Substitutions in a nanobody directed at thiamine-phosphate synthase

The site on this thiamine-phosphate synthase from Bacteroidota posed a problem of mixed chemistry. Across its strands, loops and helices, nonpolar side chains lay among charged ones and backbone groups. A binder had to cover the nonpolar surface while replacing the water it displaced from polar atoms. All structures and outcomes here were computed, not measured.

Target sequence: MFITLQDSQYSIKDQVGDYLAGGGQLVQFRVKGHLPRGLEREAGMIQRKCEQAEARMIVNDYVDVAQEVGAWGVHLGQDDASPKAARATLRPDAVVGATAHSWEEVLALKNAPIDYIGLGPLHFTSTKTNLAQILGYQGVEDILGKMLSANINIPVYVVGGVENQDVRPLIKMGAYGVAVSGSIALASDIVFATQKFLESIAKGIR

Starting nanobody: QVQLQESGGGLVQAGGSLRLSCAASGSLFRIFLMGWYRQAPGKQREFVAISLPRNTRYAGSVKGRFTISRDNAKNTVYLQMNSLEPEDTAVYYCNVLLGFFYYWGQGTQVTVSA

Folding the sequences together gives this model.
Amino acid sequence: MFITLQDSQYSIKDQVGDYLAGGGQLVQFRVKGHLPRGLEREAGMIQRKCEQAEARMIVNDYVDVAQEVGAWGVHLGQDDASPKAARATLRPDAVVGATAHSWEEVLALKNAPIDYIGLGPLHFTSTKTNLAQILGYQGVEDILGKMLSANINIPVYVVGGVENQDVRPLIKMGAYGVAVSGSIALASDIVFATQKFLESIAKGIR
Amino acid sequence: QVQLQESGGGLVQAGGSLRLSCAASGSLFRIFLMGWYRQAPGKQREFVAISLPRNTRYAGSVKGRFTISRDNAKNTVYLQMNSLEPEDTAVYYCNVLLGFFYYWGQGTQVTVSA
Repeated sequence: MFITLQDSQYSIKDQVGDYLAGGGQLVQFRVKGHLPRGLEREAGMIQRKCEQAEARMIVNDYVDVAQEVGAWGVHLGQDDASPKAARATLRPDAVVGATAHSWEEVLALKNAPIDYIGLGPLHFTSTKTNLAQILGYQGVEDILGKMLSANINIPVYVVGGVENQDVRPLIKMGAYGVAVSGSIALASDIVFATQKFLESIAKGIR
Repeated sequence: QVQLQESGGGLVQAGGSLRLSCAASGSLFRIFLMGWYRQAPGKQREFVAISLPRNTRYAGSVKGRFTISRDNAKNTVYLQMNSLEPEDTAVYYCNVLLGFFYYWGQGTQVTVSA
């Protein structure tokens, strides 16, 4: 999953264009801070790019924007709309993800109407303004192990400072995937960086 | 590589039933989503049903008539279609999300005669 980055040298449009050209198929459209005029228009443009590439777009935070543009889903933080409220607004095939930073936060989501957890941060990253405590490999493995023992079958995407070398270990631990921002959006060649991540995911699946 | 094989389509009279199957082969990694979409002639592809690890969801037009089920041991998804109507006539496509990769089947034709 590629999470767009406002503070890249590339526009979000160009980030997504190159990610899709690299064979990427999952985009999270993420805009933080003051909502710029034309956010729905920009999200709509990115949605159409994803559709043309047979890819999927998730909108971060803004459930009404996701509904307006026909996005595949939403990703919600703890301060966003509730998963139940998002379900009431979105079409039946929409995917709802939620953030968790600890085992306690995973437990709080156990019975929520969500389809996946974004678990992190794995490493330190400057791409977010408020960071929870860094989990590292040990923290992620411990939480995934606890989820398995408690029969919590929610898919986990690991997020926060994820680099290409992290992909294979995380997949082996039981993650469904990774969510990446800076490692793609700040790369000198986004197409190549995307291809390397997809190759590492394919190797980790084996 | 993942390959999808749909089966179970065909011609049926209104009020009849069909069971569609989609078997995934190749990569055995964690399948996030297995689902069914359909495309009638001259229309856009539309959602029918999806199976996720924790739940199933249906389009309003098929709710109560269609049932999606999943056999994770066989990497197979099924669509039980009951009380079929002529409006259900379409090509039915299997869809799989496996990690970061979407896969679509070739489609199987379902034709419901009056």

Residues are numbered sequentially along each chain, not by an antibody scheme. Initially, the nanobody's CDR1 lay against the target's Tyr176 and neighboring residues, its CDR2 and framework met the loops bearing Asp93 and Asp115, and its CDR3 reached from Trp72 to Ile201. A script chose each step's substitutions and applied them to the best nanobody so far, called the working design.

Step 1. Introduced into CDR2, arginine 54 to valine compromised the predicted affinity. The arginine had hydrogen-bonded to the target's backbone at Lys110 and Ala112 and rested against Asn153 and Ile154. Valine's side chain cannot make such bonds, but the variant had no reliable pose in which to examine the loss. It was set aside.

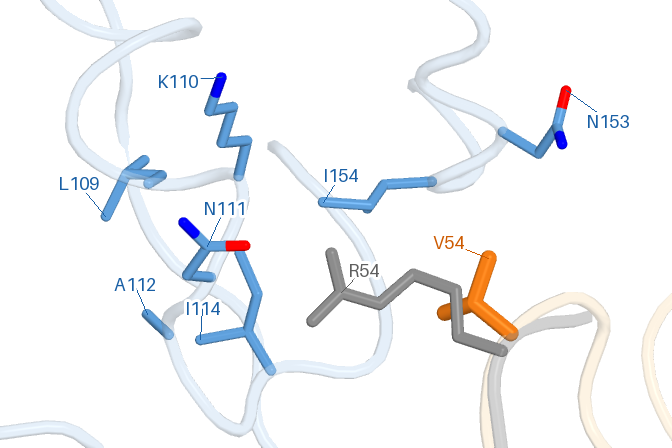
Arginine 54 to valine near the target's Lys110, Ala112 and Ile154, with the old side chain gray, the new one orange and target residues blue. Here and below, any dashes link polar atoms that lie close in one sampled model; some don't hold up in repeat predictions, and the text doesn't count them.

Step 2. The pairing of arginine 54 to glutamate with tyrosine 102 to alanine greatly underperformed the working design in predicted binding. Glutamate reversed a charge beside the target's backbone, while alanine removed a CDR3 ring that had lain against the target's Arg56 and Trp72. No dependable pose emerged, and the two effects could not be separated.

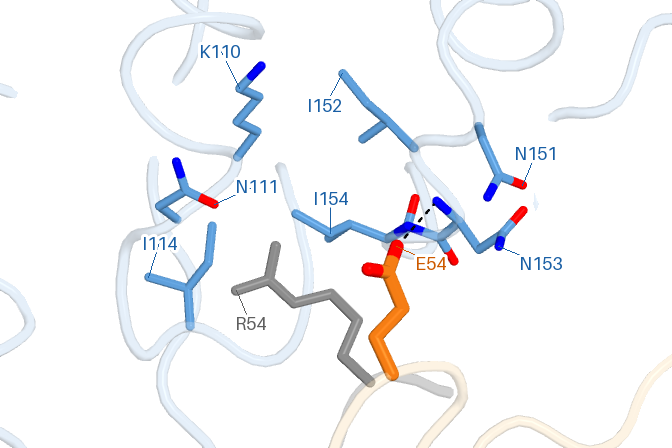
Arginine 54 to glutamate near the target's Lys110, Asn153 and Ile154.

Step 3. With arginine 30 to asparagine in CDR1, the modelled association seemed to deteriorate. Arginine had touched the target's Gly174 and Tyr176, whereas the shorter asparagine kept only Tyr176, adding a hydrogen bond through its own backbone. The binder's Leu52 also left the target's Asp115. The new bond apparently did not repay the lost contact, and arginine stayed.

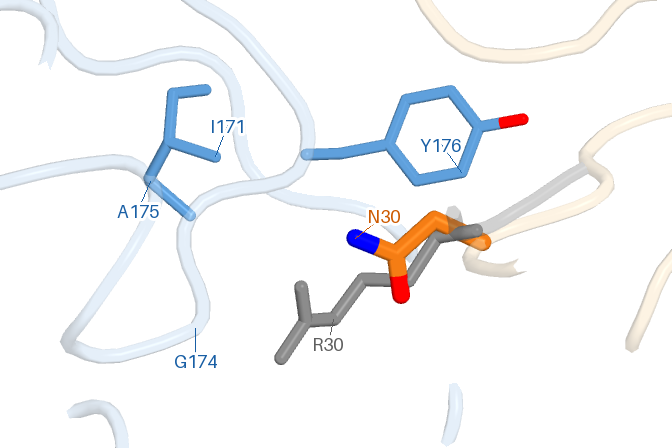
Arginine 30 to asparagine beside the target's Gly174 and Tyr176.

Step 4. With serine 27 to threonine and arginine 30 to tyrosine, predicted binding came out weaker than for the working design. Serine had only grazed the target's Ile205, and threonine made no lasting contact. Tyrosine, like asparagine, engaged the target's Tyr176 but not Gly174, suggesting that arginine suited this loop better, although the pair was not separated. Neither was kept.

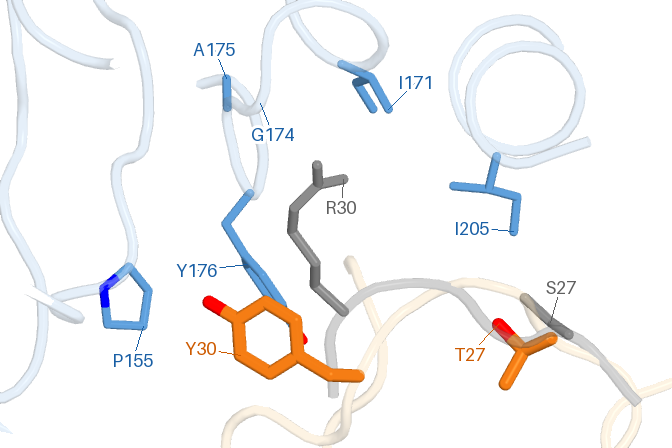
Serine 27 to threonine and arginine 30 to tyrosine, with the target's Gly174, Tyr176 and Ile205.

Step 5. Introduced into CDR3, phenylalanine 100 to aspartate greatly improved the predicted affinity. The ring had lain among the target's Met1, Tyr157, Gly177, Val178 and Ile201. Aspartate touched Leu26 and Ile201 and hydrogen-bonded to the backbone of Met1, while the binder's Leu98 and Phe101 gained contacts on the target helix bearing Ile205. The pocket looked nonpolar, yet it held a backbone donor that a carboxylate could presumably satisfy and a phenyl ring could not. This variant became the working design.

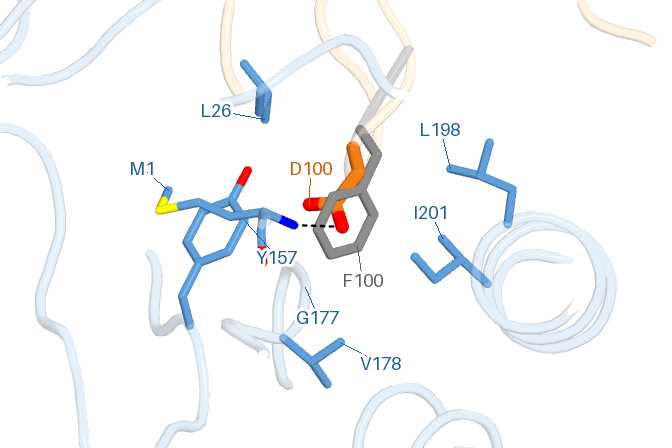
Phenylalanine 100 to aspartate among the target's Met1, Leu26, Tyr157 and Ile201.

Step 6. Leucine 97 to phenylalanine with tyrosine 102 to serine, both in CDR3, outperformed the working design in predicted binding. Leucine had touched the target's Trp72; phenylalanine instead covered Leu26 and Arg56, which the tyrosine had vacated. Serine kept the backbone bond to the target's Gln25 and hydrogen-bonded to Arg56, as the binder's Asn95 now did too. The pair seemed complementary, with one residue supplying the ring and the other a polar partner. Both were carried forward.

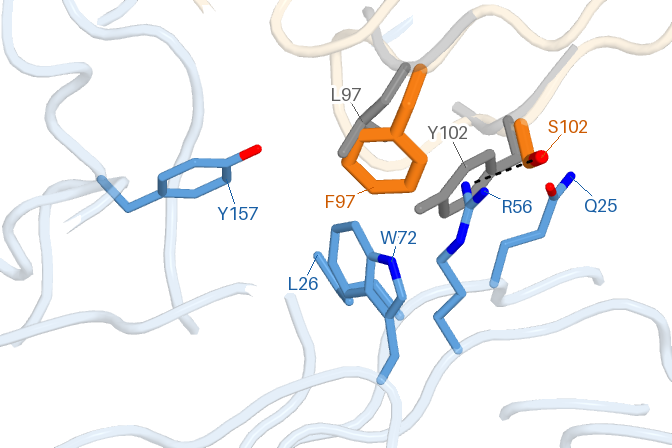
Leucine 97 to phenylalanine and tyrosine 102 to serine around the target's Leu26, Arg56 and Trp72.

Step 7. With arginine 30 to tryptophan, isoleucine 31 to tryptophan, proline 53 to tyrosine and arginine 54 to phenylalanine, the modelled association deteriorated sharply. The CDR2 rings found contacts along the target's Pro113, Asp115 and Asn153 to Pro155, but the CDR1 tryptophans scarcely reached the surface. Both arginines' bonds to the target backbone were gone, including those that Arg30 had by then formed with Ile171 and Gly174. Added bulk appeared a poor exchange for these bonds, and the set was dropped.

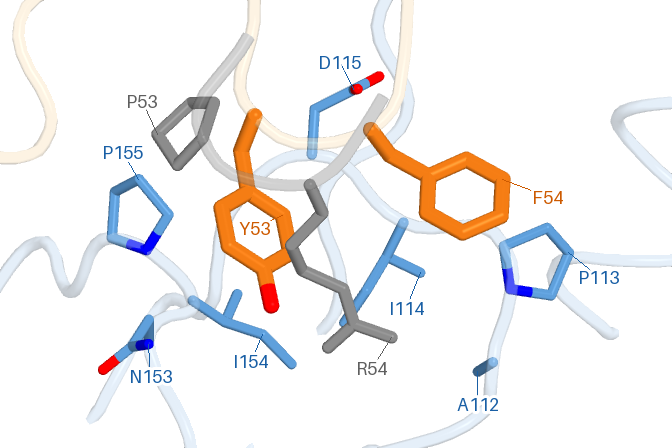
Proline 53 to tyrosine and arginine 54 to phenylalanine beside the target's Pro113, Asp115 and Pro155.

Step 8. With leucine 98 to tyrosine and phenylalanine 101 to arginine in CDR3, predicted binding came out far weaker. Tyrosine kept leucine's contact with the target's Ile205 and added Tyr176. Arginine, however, only brushed the patch at Leu198, Ile201 and Ala202 that phenylalanine had covered, and the binder's Arg30 lost its bonds to the target backbone. Either loss could have contributed, and the pair was rejected.

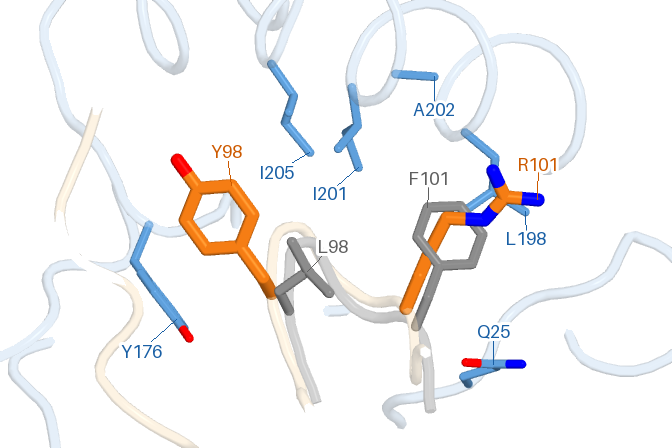
Leucine 98 to tyrosine and phenylalanine 101 to arginine near the target's Tyr176, Leu198 and Ile205.

Step 9. Introduced alone, glycine 99 to leucine conserved the predicted affinity. Where glycine had made only glancing contact, leucine settled against the target's Ile171, Tyr176 and Ile205. Meanwhile the binder's Leu98 left Ile205, and its Asp100 left Leu26 and Ile201. Gains and losses in this CDR3 segment seemed to cancel, so the working design stood.

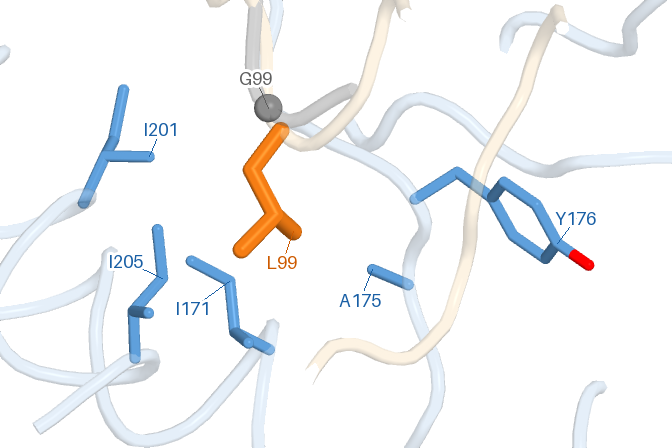
Glycine 99 to leucine beside the target's Ile171, Tyr176 and Ile205.

Step 10. Phenylalanine 101 to arginine, by itself, underperformed the working design in predicted binding. The side chain moved from the target's Leu198, Ile201 and Ala202 to Gln25. The binder's Asp100 gained a hydrogen bond to the target's Tyr157 but lost Ile201. Uncovering the nonpolar helix face without compensation was the likely cost, and the substitution was not adopted.

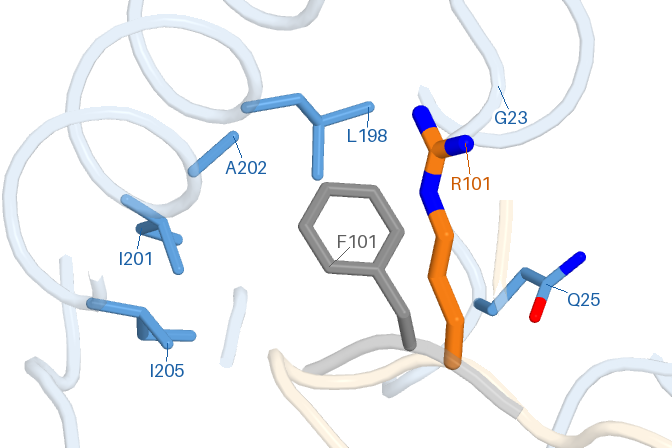
Phenylalanine 101 to arginine with the target's Gln25, Leu198, Ile201 and Ala202.

Step 11. With phenylalanine 29 to isoleucine, asparagine 95 to phenylalanine, leucine 98 to phenylalanine and serine 102 to glutamate, the modelled association deteriorated markedly. Glutamate formed a salt bridge with the target's Arg56, but the binder lost the Asn95 hydrogen bond and the Phe97 packing at that same residue. Positions 29 and 98 still touched the target's Ile205, though position 29 no longer bonded to its backbone. The salt bridge evidently could not offset the other changes, and all were discarded.

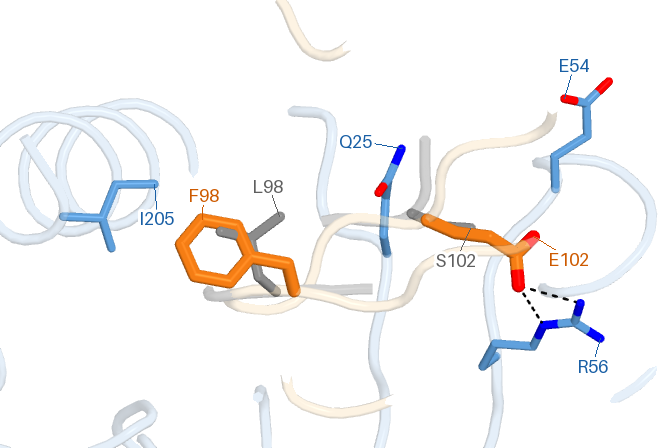
Leucine 98 to phenylalanine and serine 102 to glutamate, with the target's Gln25, Arg56 and Ile205.

Step 12. With arginine 54 to valine, leucine 98 to tyrosine, glycine 99 to leucine and phenylalanine 101 to arginine, predicted binding came out stronger. Valine gave up arginine's hydrogen bonds but stayed against the target's Asn153 and Ile154, and the binder's Asn55 gained a bond to the backbone of Ile114. Tyr98 only skimmed the target's Ile205, while Leu99 covered Ile201 and Ile205, perhaps freeing Arg101 to bond to the target's backbone at Gly23. None of these substitutions had helped in earlier steps, so the gain appeared to depend on context. All were carried forward.

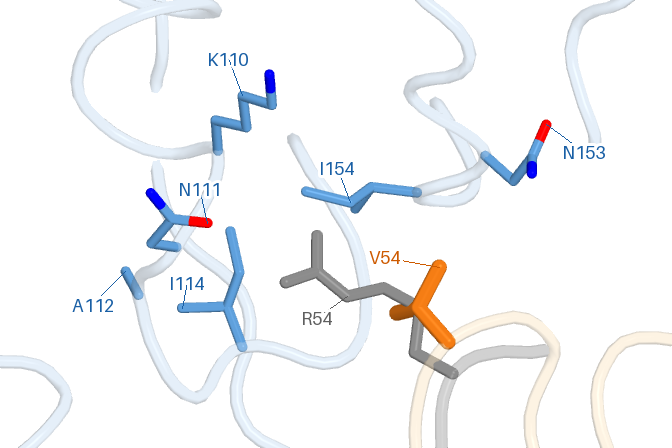
Arginine 54 to valine near the target's Ala112, Asn153 and Ile154.

Step 13. Introduced together, arginine 30 to glutamine, phenylalanine 32 to tyrosine, tyrosine 58 to leucine and aspartate 100 to phenylalanine severely compromised the predicted affinity. Tyr58 had been marginal, but Arg30 and Asp100 had bonded to the target backbone, and Phe32 had nestled among the target's Trp72, Val95, Tyr116, Pro155 and Tyr176. No trustworthy pose remained to show which change mattered most, and the set was abandoned.

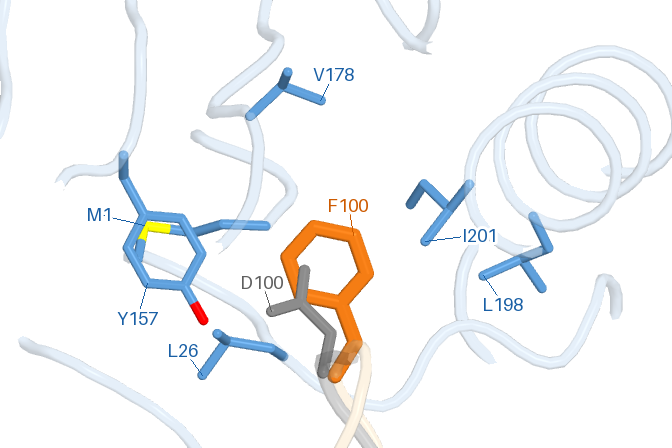
Aspartate 100 to phenylalanine near the target's Met1, Leu26 and Tyr157, with the variant laid onto the earlier pose.

Step 14. Serine 27 to threonine with phenylalanine 97 to tyrosine underperformed the working design in predicted binding. Threonine again made no stable contact. Tyrosine held the target's Arg56 and Trp72 but lost Leu26, possibly because a hydroxyl was unwelcome beside that nonpolar residue. The binder's Arg30 also lost its bond to the target's Ile171, so the cause remained uncertain. Neither was retained.

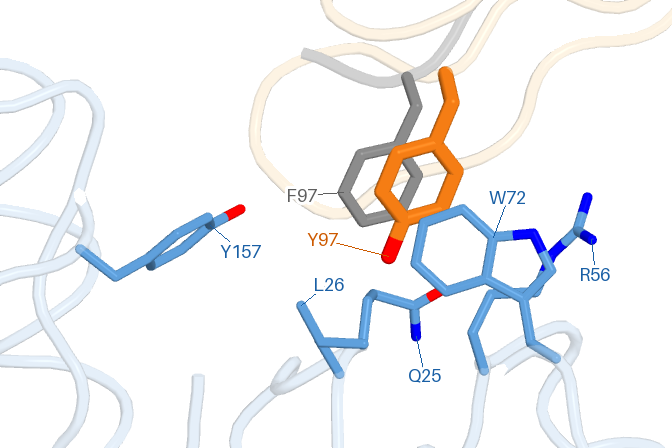
Phenylalanine 97 to tyrosine among the target's Leu26, Arg56 and Trp72.

Step 15. With asparagine 55 to tyrosine and aspartate 100 to glycine, the modelled association deteriorated steeply. In CDR2, tyrosine traded bonds to the target's Ile114 and Asp115 for one to Ala112 and packing on Pro113 and Ile114. Glycine surrendered aspartate's bonds to the target's Met1 and Tyr157. The result was consistent with a need for the carboxylate, without isolating it, and the working design stood.

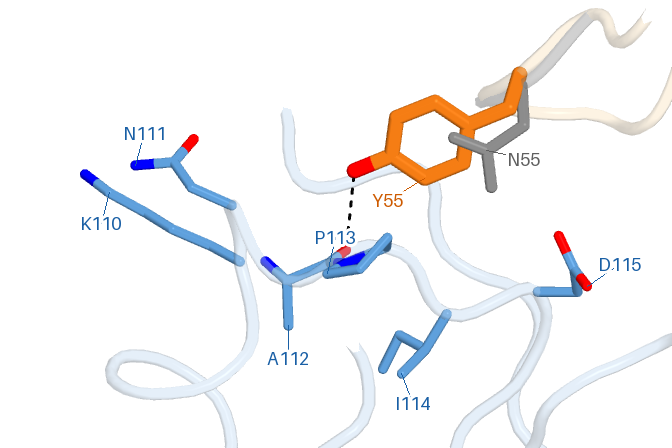
Asparagine 55 to tyrosine beside the target's Ala112, Pro113, Ile114 and Asp115.

Step 16. With aspartate 100 to methionine alone, predicted binding came out far weaker. The nanobody adopted a different pose, in which methionine touched the target's Met1, Leu26, Ile58, Val95, Tyr116 and Tyr157 but made neither of aspartate's hydrogen bonds. As with phenylalanine, broad nonpolar contact seemed unable to replace polar pairing. Aspartate stayed.

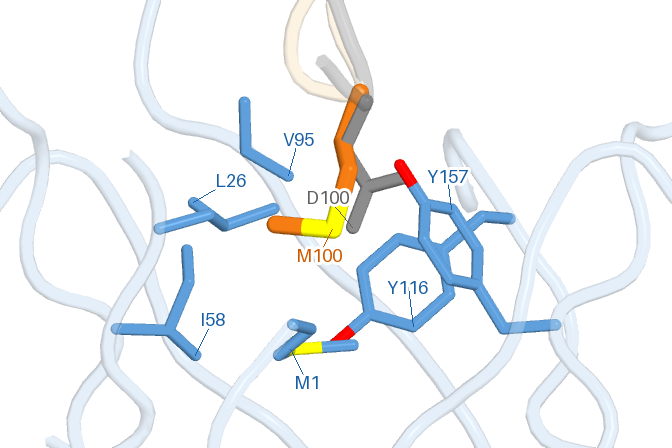
Aspartate 100 to methionine among the target's Met1, Leu26, Tyr116 and Tyr157, with the old binder laid onto the new pose.

Step 17. Introduced into CDR2, valine 54 to glycine and asparagine 55 to aspartate roughly conserved the predicted affinity. Glycine left the target's Asn153 and Ile154, and aspartate lost asparagine's hydrogen bonds while bringing a like charge near the target's Asp115. The binder's Leu99 gained a backbone bond to the target's Tyr176, but the contacts did not explain why the losses cost so little. The working design was unchanged.

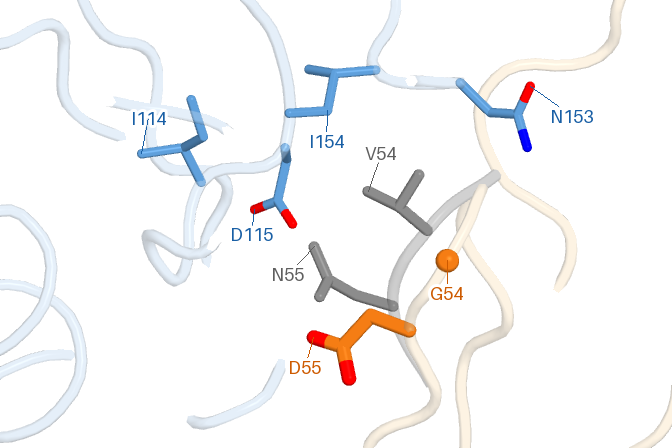
Valine 54 to glycine and asparagine 55 to aspartate near the target's Asp115, Asn153 and Ile154.

The best design was that of step 12, which had a confidently modelled interface and was predicted to bind far better than the starting nanobody. It carried Val54, Phe97, Tyr98, Leu99, Asp100, Arg101 and Ser102.

Final nanobody: QVQLQESGGGLVQAGGSLRLSCAASGSLFRIFLMGWYRQAPGKQREFVAISLPVNTRYAGSVKGRFTISRDNAKNTVYLQMNSLEPEDTAVYYCNVFYLDRSYWGQGTQVTVSA

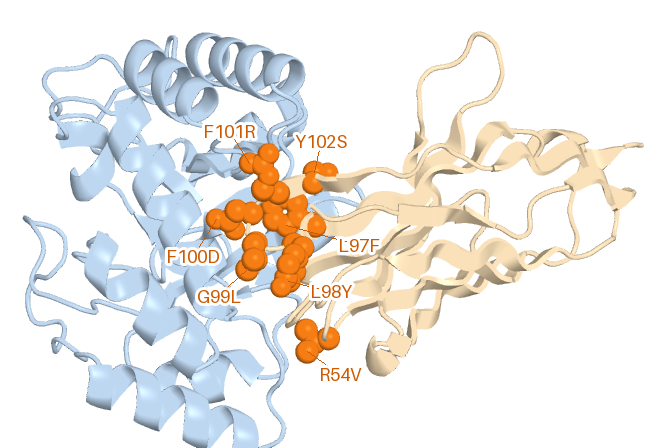
The final complex, with the target pale blue, the binder pale orange and side chains that differ from the start as orange spheres.

The predictions favored, above all, aspartate at binder position 100, paired with the target's Met1 backbone and Tyr157. They also favored arginine at 30 along the target's Gly174 loop, and phenylalanine at 97 over Leu26, Arg56 and Trp72, with the small polar Asn95 and Ser102 bonding to Arg56. The target's helix at Ile201 and Ile205 appeared to want nonpolar cover, from either Phe101 or Leu99 of the binder, and arginine at 101 helped only in a set that included Leu99.

The rest of the modelled interface rested on the binder's Phe32 in an aromatic and aliphatic pocket, Tyr37 and Phe47 at the target's Asp93, and Arg57 in a salt bridge with Asp115, though none was tested alone. Positions 54 and 55 tolerated smaller or differently charged residues once CDR3 had been remodelled. The predictions disfavored nonpolar residues at 100, replacement of Arg30, and sets that traded hydrogen bonds for aromatic bulk.